The target is mRNA interferase, from Bacillales.

Target, numbered straight along the chain: MKRGDVYLADLSPVKGSEQGGKRPVVIIQNNTGNKYSPTVIVAAITGKINKAKIPTHVEIDADTYHLDMDSVILLEQIRTIDKKRLLERLTNLSEEKMKEVDNALAISVDLHPLT

Starting antibody Fv (heavy chain HC, light chain LC), each chain numbered straight along its length: VH: QVQLQESGPGLVKPSETLSLTCTVSGGVIGYGRRRWGWIRQPPGKGLEWIGSILTKGKTDYNPSLKSRVTISVDTSKNQFSLKMNSMTAADTAVYYCARAQKIRRKELGGRESVYLLYWGQGTLVTVSS VL: QSALTQPPSVSGAPGQRVAISCTGSSANIGGGIIVHWYQQLPRTAPKLLIYGNSKRLSGVPDRFSGSQSGTSASLVITGLQPEDEADYFCQSYDSSTSVVVFGTGTKVTVL

Here is the predicted structure of the unmutated complex.
Amino acid sequence: MKRGDVYLADLSPVKGSEQGGKRPVVIIQNNTGNKYSPTVIVAAITGKINKAKIPTHVEIDADTYHLDMDSVILLEQIRTIDKKRLLERLTNLSEEKMKEVDNALAISVDLHPLT
Amino acid sequence: QVQLQESGPGLVKPSETLSLTCTVSGGVIGYGRRRWGWIRQPPGKGLEWIGSILTKGKTDYNPSLKSRVTISVDTSKNQFSLKMNSMTAADTAVYYCARAQKIRRKELGGRESVYLLYWGQGTLVTVSS
Amino acid sequence: QSALTQPPSVSGAPGQRVAISCTGSSANIGGGIIVHWYQQLPRTAPKLLIYGNSKRLSGVPDRFSGSQSGTSASLVITGLQPEDEADYFCQSYDSSTSVVVFGTGTKVTVL
Repeated sequence: MKRGDVYLADLSPVKGSEQGGKRPVVIIQNNTGNKYSPTVIVAAITGKINKAKIPTHVEIDADTYHLDMDSVILLEQIRTIDKKRLLERLTNLSEEKMKEVDNALAISVDLHPLT
Repeated sequence: QVQLQESGPGLVKPSETLSLTCTVSGGVIGYGRRRWGWIRQPPGKGLEWIGSILTKGKTDYNPSLKSRVTISVDTSKNQFSLKMNSMTAADTAVYYCARAQKIRRKELGGRESVYLLYWGQGTLVTVSS
Repeated sequence: QSALTQPPSVSGAPGQRVAISCTGSSANIGGGIIVHWYQQLPRTAPKLLIYGNSKRLSGVPDRFSGSQSGTSASLVITGLQPEDEADYFCQSYDSSTSVVVFGTGTKVTVL
């Protein structure tokens, strides 16, 4: 498991108004954590491709990544989950796509270069 | 790491029914709009499509085989299966299961195609008395 | 079984370029063929190389390339290597019948 992998994750069971079920997520945790931690930091992926352009959203092409539909990574929807919730490695994002993810993540959590 | 593995008898008598199962590991058969297929290859010969099933149960079969083929899915076991009736010596082949993936080329007016992304290792089925 | 014709064999020396044609009938073509390519090493299952005419699967060397024009597609191997000796199949999809169609297969021999 490496940063940039896309997994199907099982987010059930849930409590209250939490959304459950199986969803694709991208691994955004550093690879030291990916190797040694029982948990992993992920961003949610949705198939809603006609959304307004938001700087924390990164589009991914279904044909390039063998997905059912064109999808969007939501860097404002970050979660820490147990690795046992990971069911299947669906694909792996390119280095160039991960640069887009890095930029969107930095915007989402208000990280900017200092002078 | 999706892996597909065929299982079933390697020997079938003429006129009997072949029954093969494909077990999916490292992946979830019931997720999304996945398509699961069967292909065969007679020894030393080319590839022949048998048919496929969508996770939701819709099937598509090679017209030349349609009258004697049934493909089914069992999401609880993470498996899909092939049954082929009335086997003859001409049906001796290596049988492969595969996961098919749809592609839509927008530059070609949204034309669709299907490719075989993951393959099983194959199992030889011999039809002999 | 019909639809996609390939040469039975092609050969080349290491480092050379070989091309494998894949030709469909005119009945299969309305706006260009969409073809996928598989490599089958001896006694193994086929593996996807190229999909959507020209898209290389991750991990496939860039010496493999695919193209399409009209009713024909081509797989080109540049810088031919000994490990490229295998059978190669093209494959298309008839959307009107929902049937996968394989080419006749081409054996590549490295001299």

Nobody has measured how tightly any of these designs bind; the structures and the affinity labels alike are computed predictions.

## Variant 1

Problem: Is binding to the target enhanced by the HC G26N, L117Q variant of the starting design?

Solution: No, it is predicted to be greatly diminished, so the start remains the running best. G26, in CDR-H1, only grazes target L87 and E88, while L117, in CDR-H3, packs against target H66. The model gives no reliable pose for the variant, so its new contacts cannot be read. Polar Q117 probably suits the H66 contact less well than greasy leucine, but the two mutations are not separated.

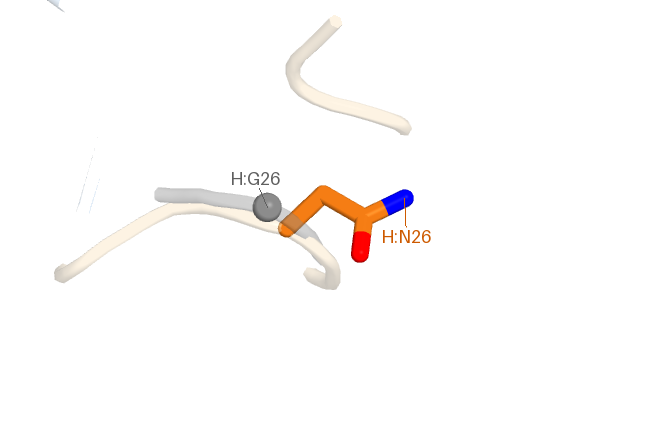
HC G26N, with the old side chain in gray and the new one in orange; no target residue (these are drawn in blue) is close enough to appear. Throughout, dashed lines are the polar contacts of just the one model drawn; the discussion ignores those that don't recur across predictions.

## Variant 2

Problem: Choose one label for HC Y31I, Q101E, I103P: beneficial, detrimental, or neutral.

Solution: Detrimental, by a wide predicted margin; the start is kept. In CDR-H1, Y31 packs on target L8. In CDR-H3, Q101 packs on H66 and its side chain H-bonds to the backbone of L67, while I103 packs on D63. The variant has no dependable pose. One plausible factor is charge: E101 brings a negative group to a part of the target rich in acids.

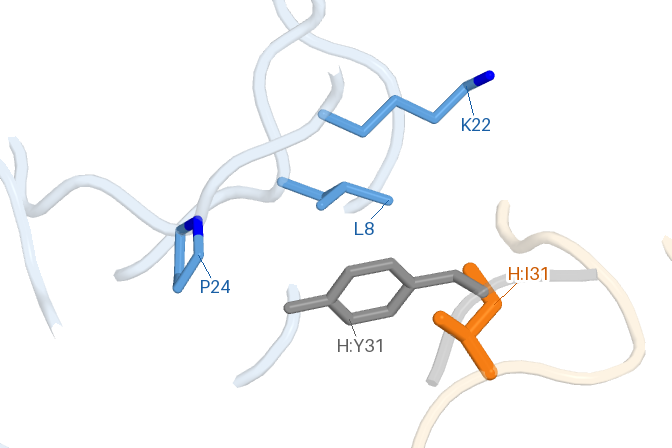
HC Y31I, the variant laid onto the earlier design's pose, with target L8, K22 and P24.

## Variant 3

Problem: Are the HC mutations Q101L, K106R and Y115R harmful or helpful?

Solution: Helpful, apparently: predicted affinity improves, and this variant becomes the running best. All three sit in CDR-H3. L101 gives up the H-bond of Q101 but packs across target H66, L67 and D68. R115 keeps Y115's contacts with H66 and adds a salt bridge to D63, plus an H-bond to that residue's backbone. At 106, the lysine's salt bridge to D70 goes, and the arginine holds nothing steadily. The gain probably owes something to R115's positive charge meeting acidic D63, though no single mutation is isolated.

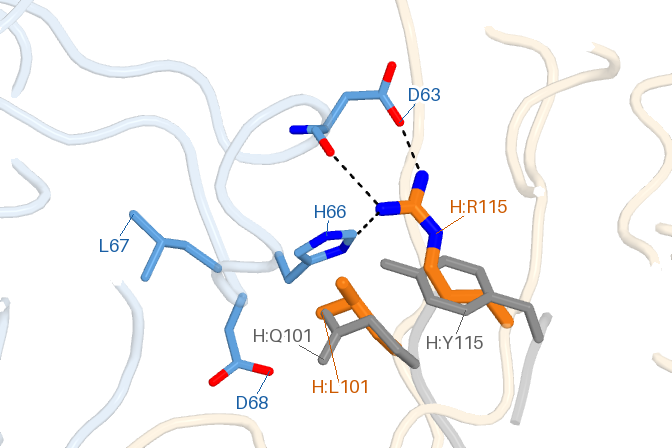
HC Q101L and Y115R, with target D63, H66, L67 and D68.

## Variant 4

Problem: Is binding to the target enhanced by the HC L101N, LC Y51T, LC L57T variant?

Solution: No, the prediction has it greatly diminished, and the running best stands. All three original residues pack on target H66: L101 from CDR-H3 (also reaching L67 and D68), Y51 from the light-chain framework and L57 from CDR-L2. No trustworthy pose shows what replaces them. The new side chains are smaller or more polar, so they probably cover H66 less well.

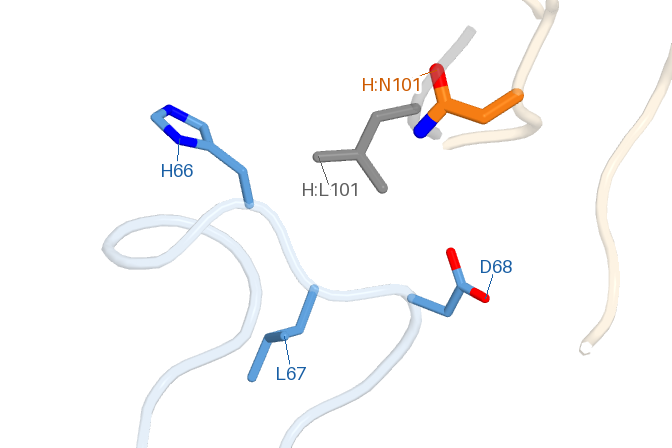
HC L101N, with target H66, L67 and D68.

## Variant 5

Problem: Choose one label for HC I103V, E107S: beneficial, detrimental, or neutral.

Solution: Detrimental, according to the prediction, though not drastically; the running best is unchanged. Both positions are in CDR-H3. V103 packs on target A62 and D63 just as I103 does, and residue 107 has no lasting contact before or after. The one recorded loss is elsewhere: R115 no longer packs on H66. These contacts do not clearly explain the drop.

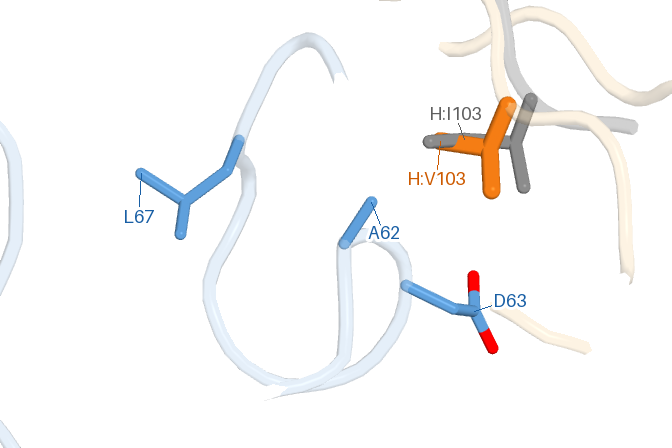
HC I103V, with target A62, D63 and L67.

## Variant 6

Problem: Are HC V28S, HC R115Y and LC Y51R harmful or helpful?

Solution: Harmful, apparently, with a large predicted loss; the running best stays. V28, in CDR-H1, packs on target L8 and L87, and its backbone H-bonds to E88. R115 holds D63 by a salt bridge and also contacts H66, where Y51 packs too. The variant's pose is too uncertain to read. Returning 115 to tyrosine removes the positive charge that pairs with D63, a likely contributor.

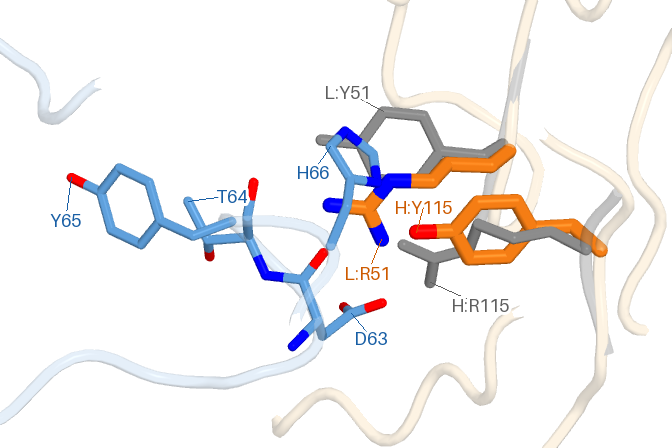
LC Y51R and HC R115Y, the variant laid onto the earlier design's pose, with target D63, T64, Y65 and H66.

## Variant 7

Problem: Is binding to the target enhanced by the HC R34F, HC R105S, LC L57Q variant?

Solution: Yes, enhanced, by prediction, and this becomes the running best. In CDR-H1, R34 loses its salt bridge to target E88, and F34 merely brushes E88 and L90. In CDR-H3, R105 gives up a salt bridge to D70, but S105 H-bonds to D61 and D70. In CDR-L2, Q57 trades packing on H66 for an H-bond to it. Meanwhile HC R33 gains a salt bridge to D68 and HC R99 pairs with E88 again. These other arginines may make up for the charges removed.

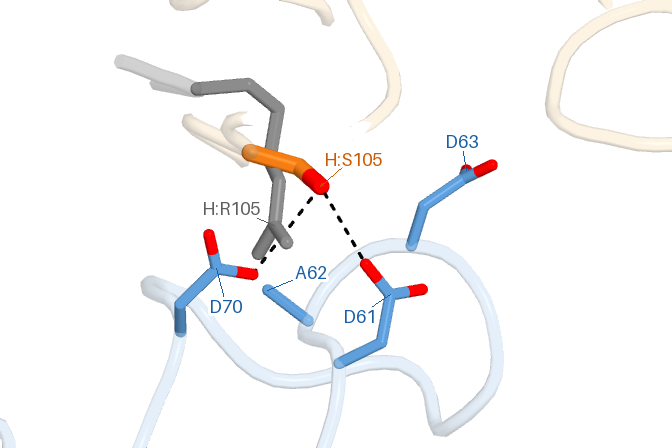
HC R105S, the old binder laid onto the new pose, with target D61, A62, D63 and D70.

## Variant 8

Problem: Choose one label for HC L101Q, S105R, R106K: beneficial, detrimental, or neutral.

Solution: Detrimental, with a large predicted drop; the running best holds. In CDR-H3, L101 packs on target H66, L67 and D68, S105 H-bonds to D61 and D70, and R106 now has a salt bridge to E59 and a backbone H-bond to D70. No firm pose emerges for the variant. Polar Q101 probably makes a poorer packing partner than leucine, but the mutations are not separated.

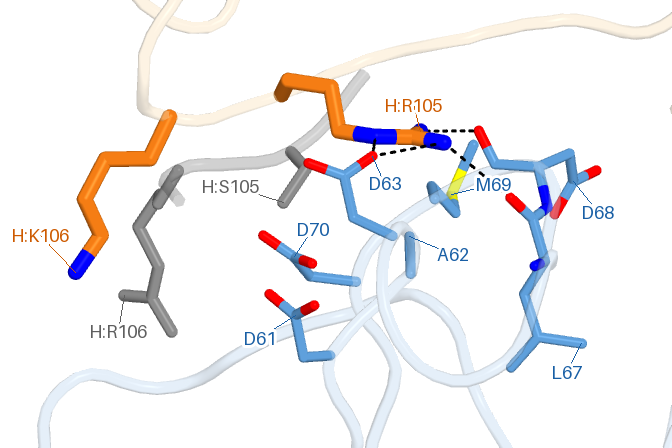
HC S105R and R106K, with target D61, A62, D63, L67, D68, M69 and D70.

## Variant 9

Problem: Are HC S105K, HC R115P and LC Q57I harmful or helpful?

Solution: Harmful, apparently, and by a wide predicted margin; nothing is carried forward. S105 H-bonds to target D61 and D70, R115 forms the salt bridge to D63, and Q57 H-bonds to H66. The new contacts cannot be judged without a credible pose. P115 has no charge to offer D63, which probably matters.

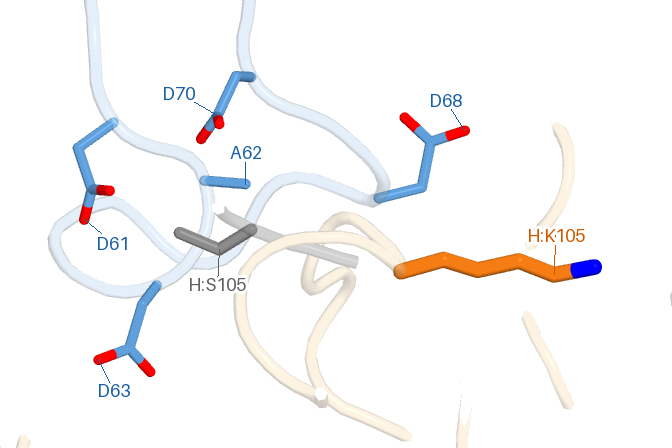
HC S105K, the variant laid onto the earlier design's pose, with target D61, A62, D63, D68 and D70.

## Variant 10

Problem: Is binding to the target enhanced by the HC G27L, E107D, L108P variant?

Solution: No, greatly diminished in the prediction, and the running best remains. G27, in CDR-H1, just skims target E88. In CDR-H3, E107 packs on D61 with its negative charge uncomfortably near D61 and D63, while L108 packs on D63. D107 would keep that negative charge, so it offers no obvious relief. With no solid pose, the size of the loss goes unexplained.

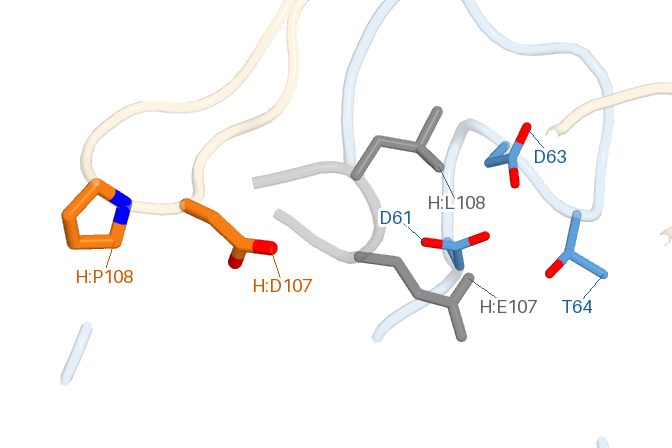
HC E107D and L108P, the variant laid onto the earlier design's pose, with target D61, D63 and T64.

## Variant 11

Problem: Choose one label for HC Y31H, L101Y, R115S: beneficial, detrimental, or neutral.

Solution: Detrimental, and severely so by prediction; the running best is kept. Y31 packs on target L8, L101 on H66, L67 and D68, and R115 makes its salt bridge to D63. The variant's pose is not dependable. S115 is small and uncharged, so it cannot replace that salt bridge, a probable part of the loss.

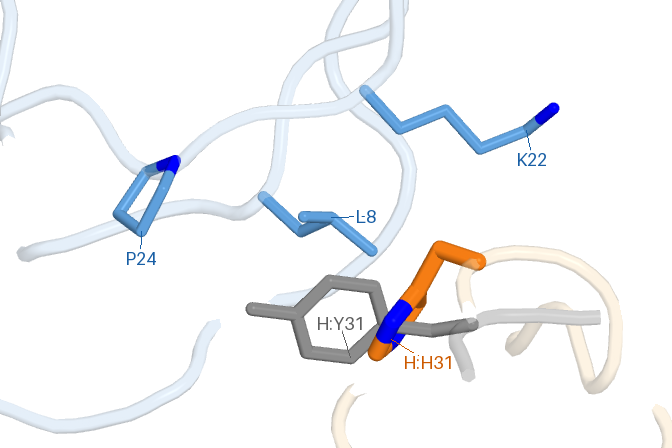
HC Y31H, with target L8, K22 and P24.

## Variant 12

Problem: Are the HC mutations F34I, R104K and L117Q harmful or helpful?

Solution: Harmful, apparently, with a large predicted loss, so the running best stands. This time the contacts are readable. F34's faint touch on target E88 and L90 disappears, K104 keeps the backbone-to-backbone H-bond with D68, and Q117 only skims H66, where L117 packs. E107 gains an H-bond to T64. The weaker, more polar contact at 117 probably contributes.

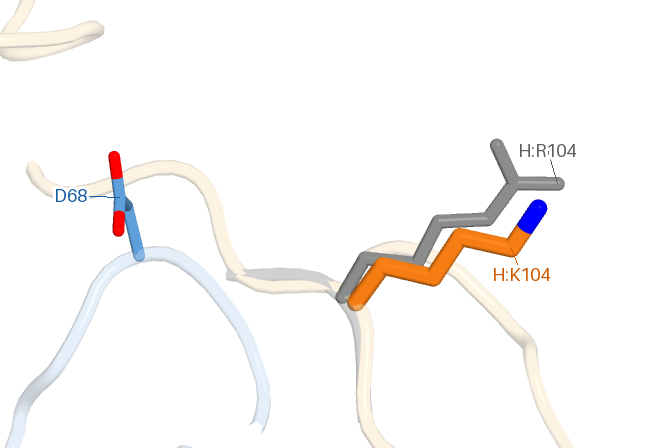
HC R104K, with target D68.

## Variant 13

Problem: Is binding to the target enhanced by the HC Y31K, F34I, R106K variant?

Solution: No, the predicted binding is much diminished, and the running best does not change. K31 leaves target L8 and sits near K22, where two positive charges probably repel. I34 has no lasting contact, and K106 keeps its backbone H-bond to D70 but loses the salt bridge to E59. I103 and R115 gain packing on H66, yet the prediction still falls.

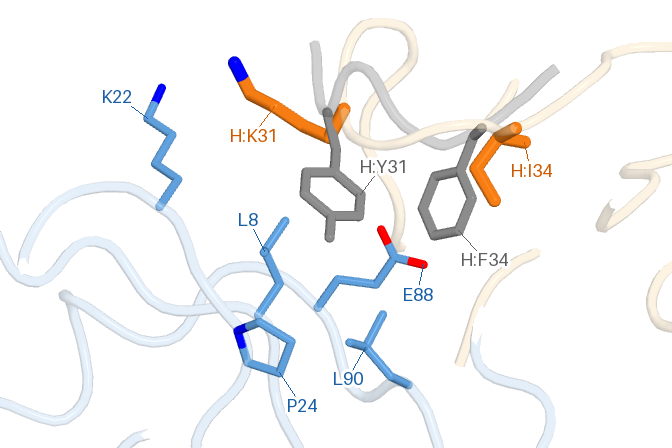
HC Y31K and F34I, with target L8, K22, P24, E88 and L90.

## Variant 14

Problem: Choose one label for HC R33G, LC Q57P: beneficial, detrimental, or neutral.

Solution: Detrimental, as predicted, though less severely than many variants; the running best stays. In CDR-H1, R33 packs on target D68 and forms a salt bridge with it, whereas G33 only grazes it. In CDR-L2, P57 loses Q57's H-bond to H66. Losing the positive charge opposite D68 is a likely cause, shared with the change at 57.

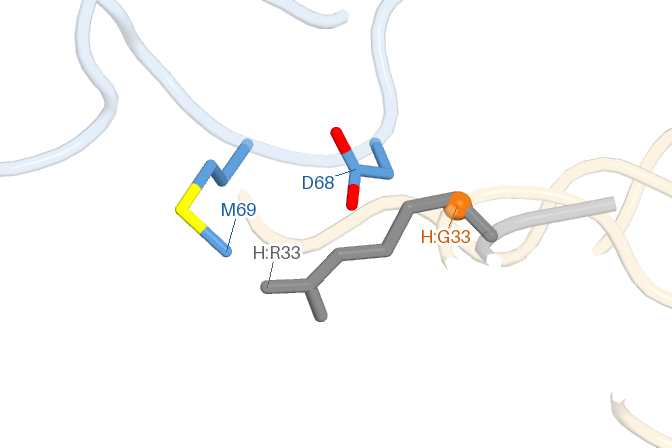
HC R33G, with target D68 and M69.

## Variant 15

Problem: Are HC V28D and LC Y51K harmful or helpful?

Solution: Harmful, apparently, by a large predicted margin; the running best is retained. V28 packs on target L87 and its backbone H-bonds to E88. Y51 packs on T64 and H66, and its side chain H-bonds to the backbone of T64. The variant yields no convincing pose. D28 would place a negative charge near E88, which is probably unfavorable.

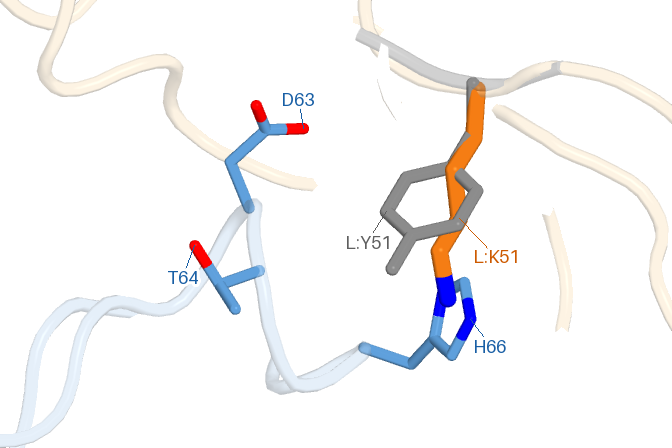
LC Y51K, the variant laid onto the earlier design's pose, with target D63, T64 and H66.

## Variant 16

Problem: Is binding to the target enhanced by the HC I103V, E107S variant, now made on the current running best?

Solution: Yes, enhanced, the prediction says, and it becomes the running best. The same pair is predicted to hurt in variant 5, before the changes at HC 34, HC 105 and LC 57. V103 still packs on target A62, as I103 does. Here, though, E107 sits close to D61 and D63, and S107 replaces that like-charge contact with an H-bond to D61. Relief of repulsion is a reasonable inference, and the value of a mutation evidently depends on its surroundings.

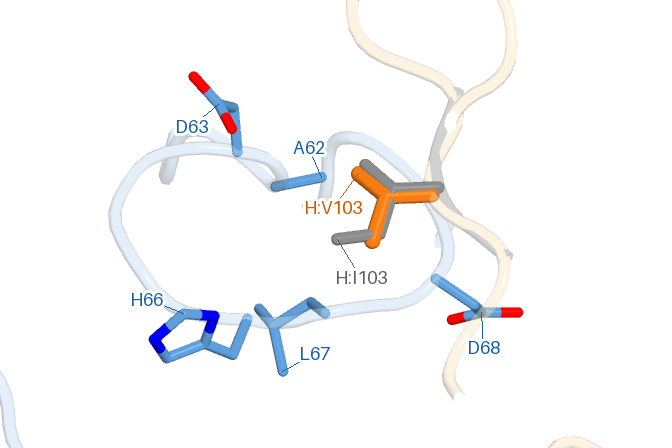
HC I103V, with target A62, D63, H66, L67 and D68.

## Variant 17

Problem: Choose one label for HC Y31T, E112P: beneficial, detrimental, or neutral.

Solution: Neutral, by prediction; the running best is not replaced. T31 still packs on target L8 but drops Y31's contact with K22. Residue 112, in CDR-H3, has no lasting contact either way. V28 loses its contacts with L87 and E88, while R33 gains packing on L8 and P24. These gains and losses may roughly cancel.

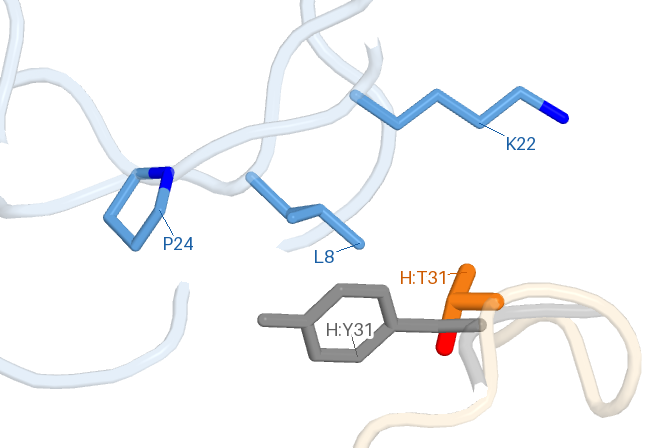
HC Y31T, with target L8, K22 and P24.

## The overall best

The best design is variant 16, predicted to bind far better than the start: VH: QVQLQESGPGLVKPSETLSLTCTVSGGVIGYGRFRWGWIRQPPGKGLEWIGSILTKGKTDYNPSLKSRVTISVDTSKNQFSLKMNSMTAADTAVYYCARALKVRSRSLGGRESVRLLYWGQGTLVTVSS VL: QSALTQPPSVSGAPGQRVAISCTGSSANIGGGIIVHWYQQLPRTAPKLLIYGNSKRQSGVPDRFSGSQSGTSASLVITGLQPEDEADYFCQSYDSSTSVVVFGTGTKVTVL

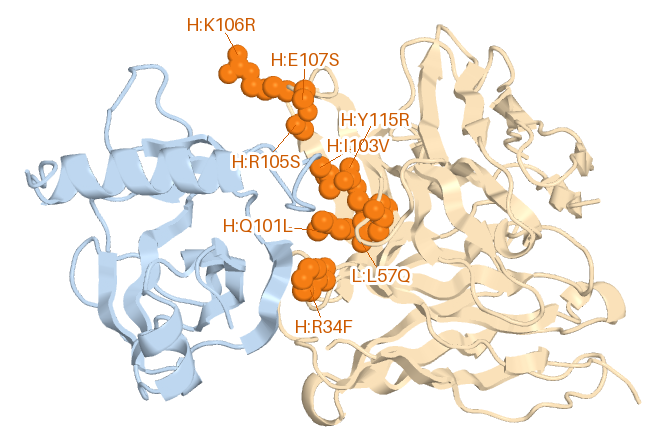
The whole final complex, with the target in pale blue, the binder in pale orange, and side chains that differ from the start as orange spheres.

## What this target wants from a binder

The predictions favor positive charge placed opposite the target's acids. HC R115 pairs with D63, R33 with D68 and R99 with E88; LC K55 also pairs with D63. Every variant that removes R115 or R33 is predicted to be worse, always alongside other mutations. More positive charge is not always better: at HC 105, serine is in the running best, and variants restoring arginine or trying lysine fall sharply.

Around H66, the predictions favor leucine at HC 101 and 117 and tyrosine at LC 51. Polar replacements at these positions appear only in losing variants, as does tyrosine at 101. At LC 57, glutamine's H-bond to H66 accompanies a gain, while threonine, isoleucine and proline accompany losses.

At the edge near L8 and L87, valine suits HC 28. HC 31 accepts tyrosine or, apparently, threonine, but lysine there meets K22. Avoid adding negative charge near the acids; at HC 107, serine looks better than glutamate, though only in the later background. Most variants combine mutations, so these preferences are leads to test one at a time.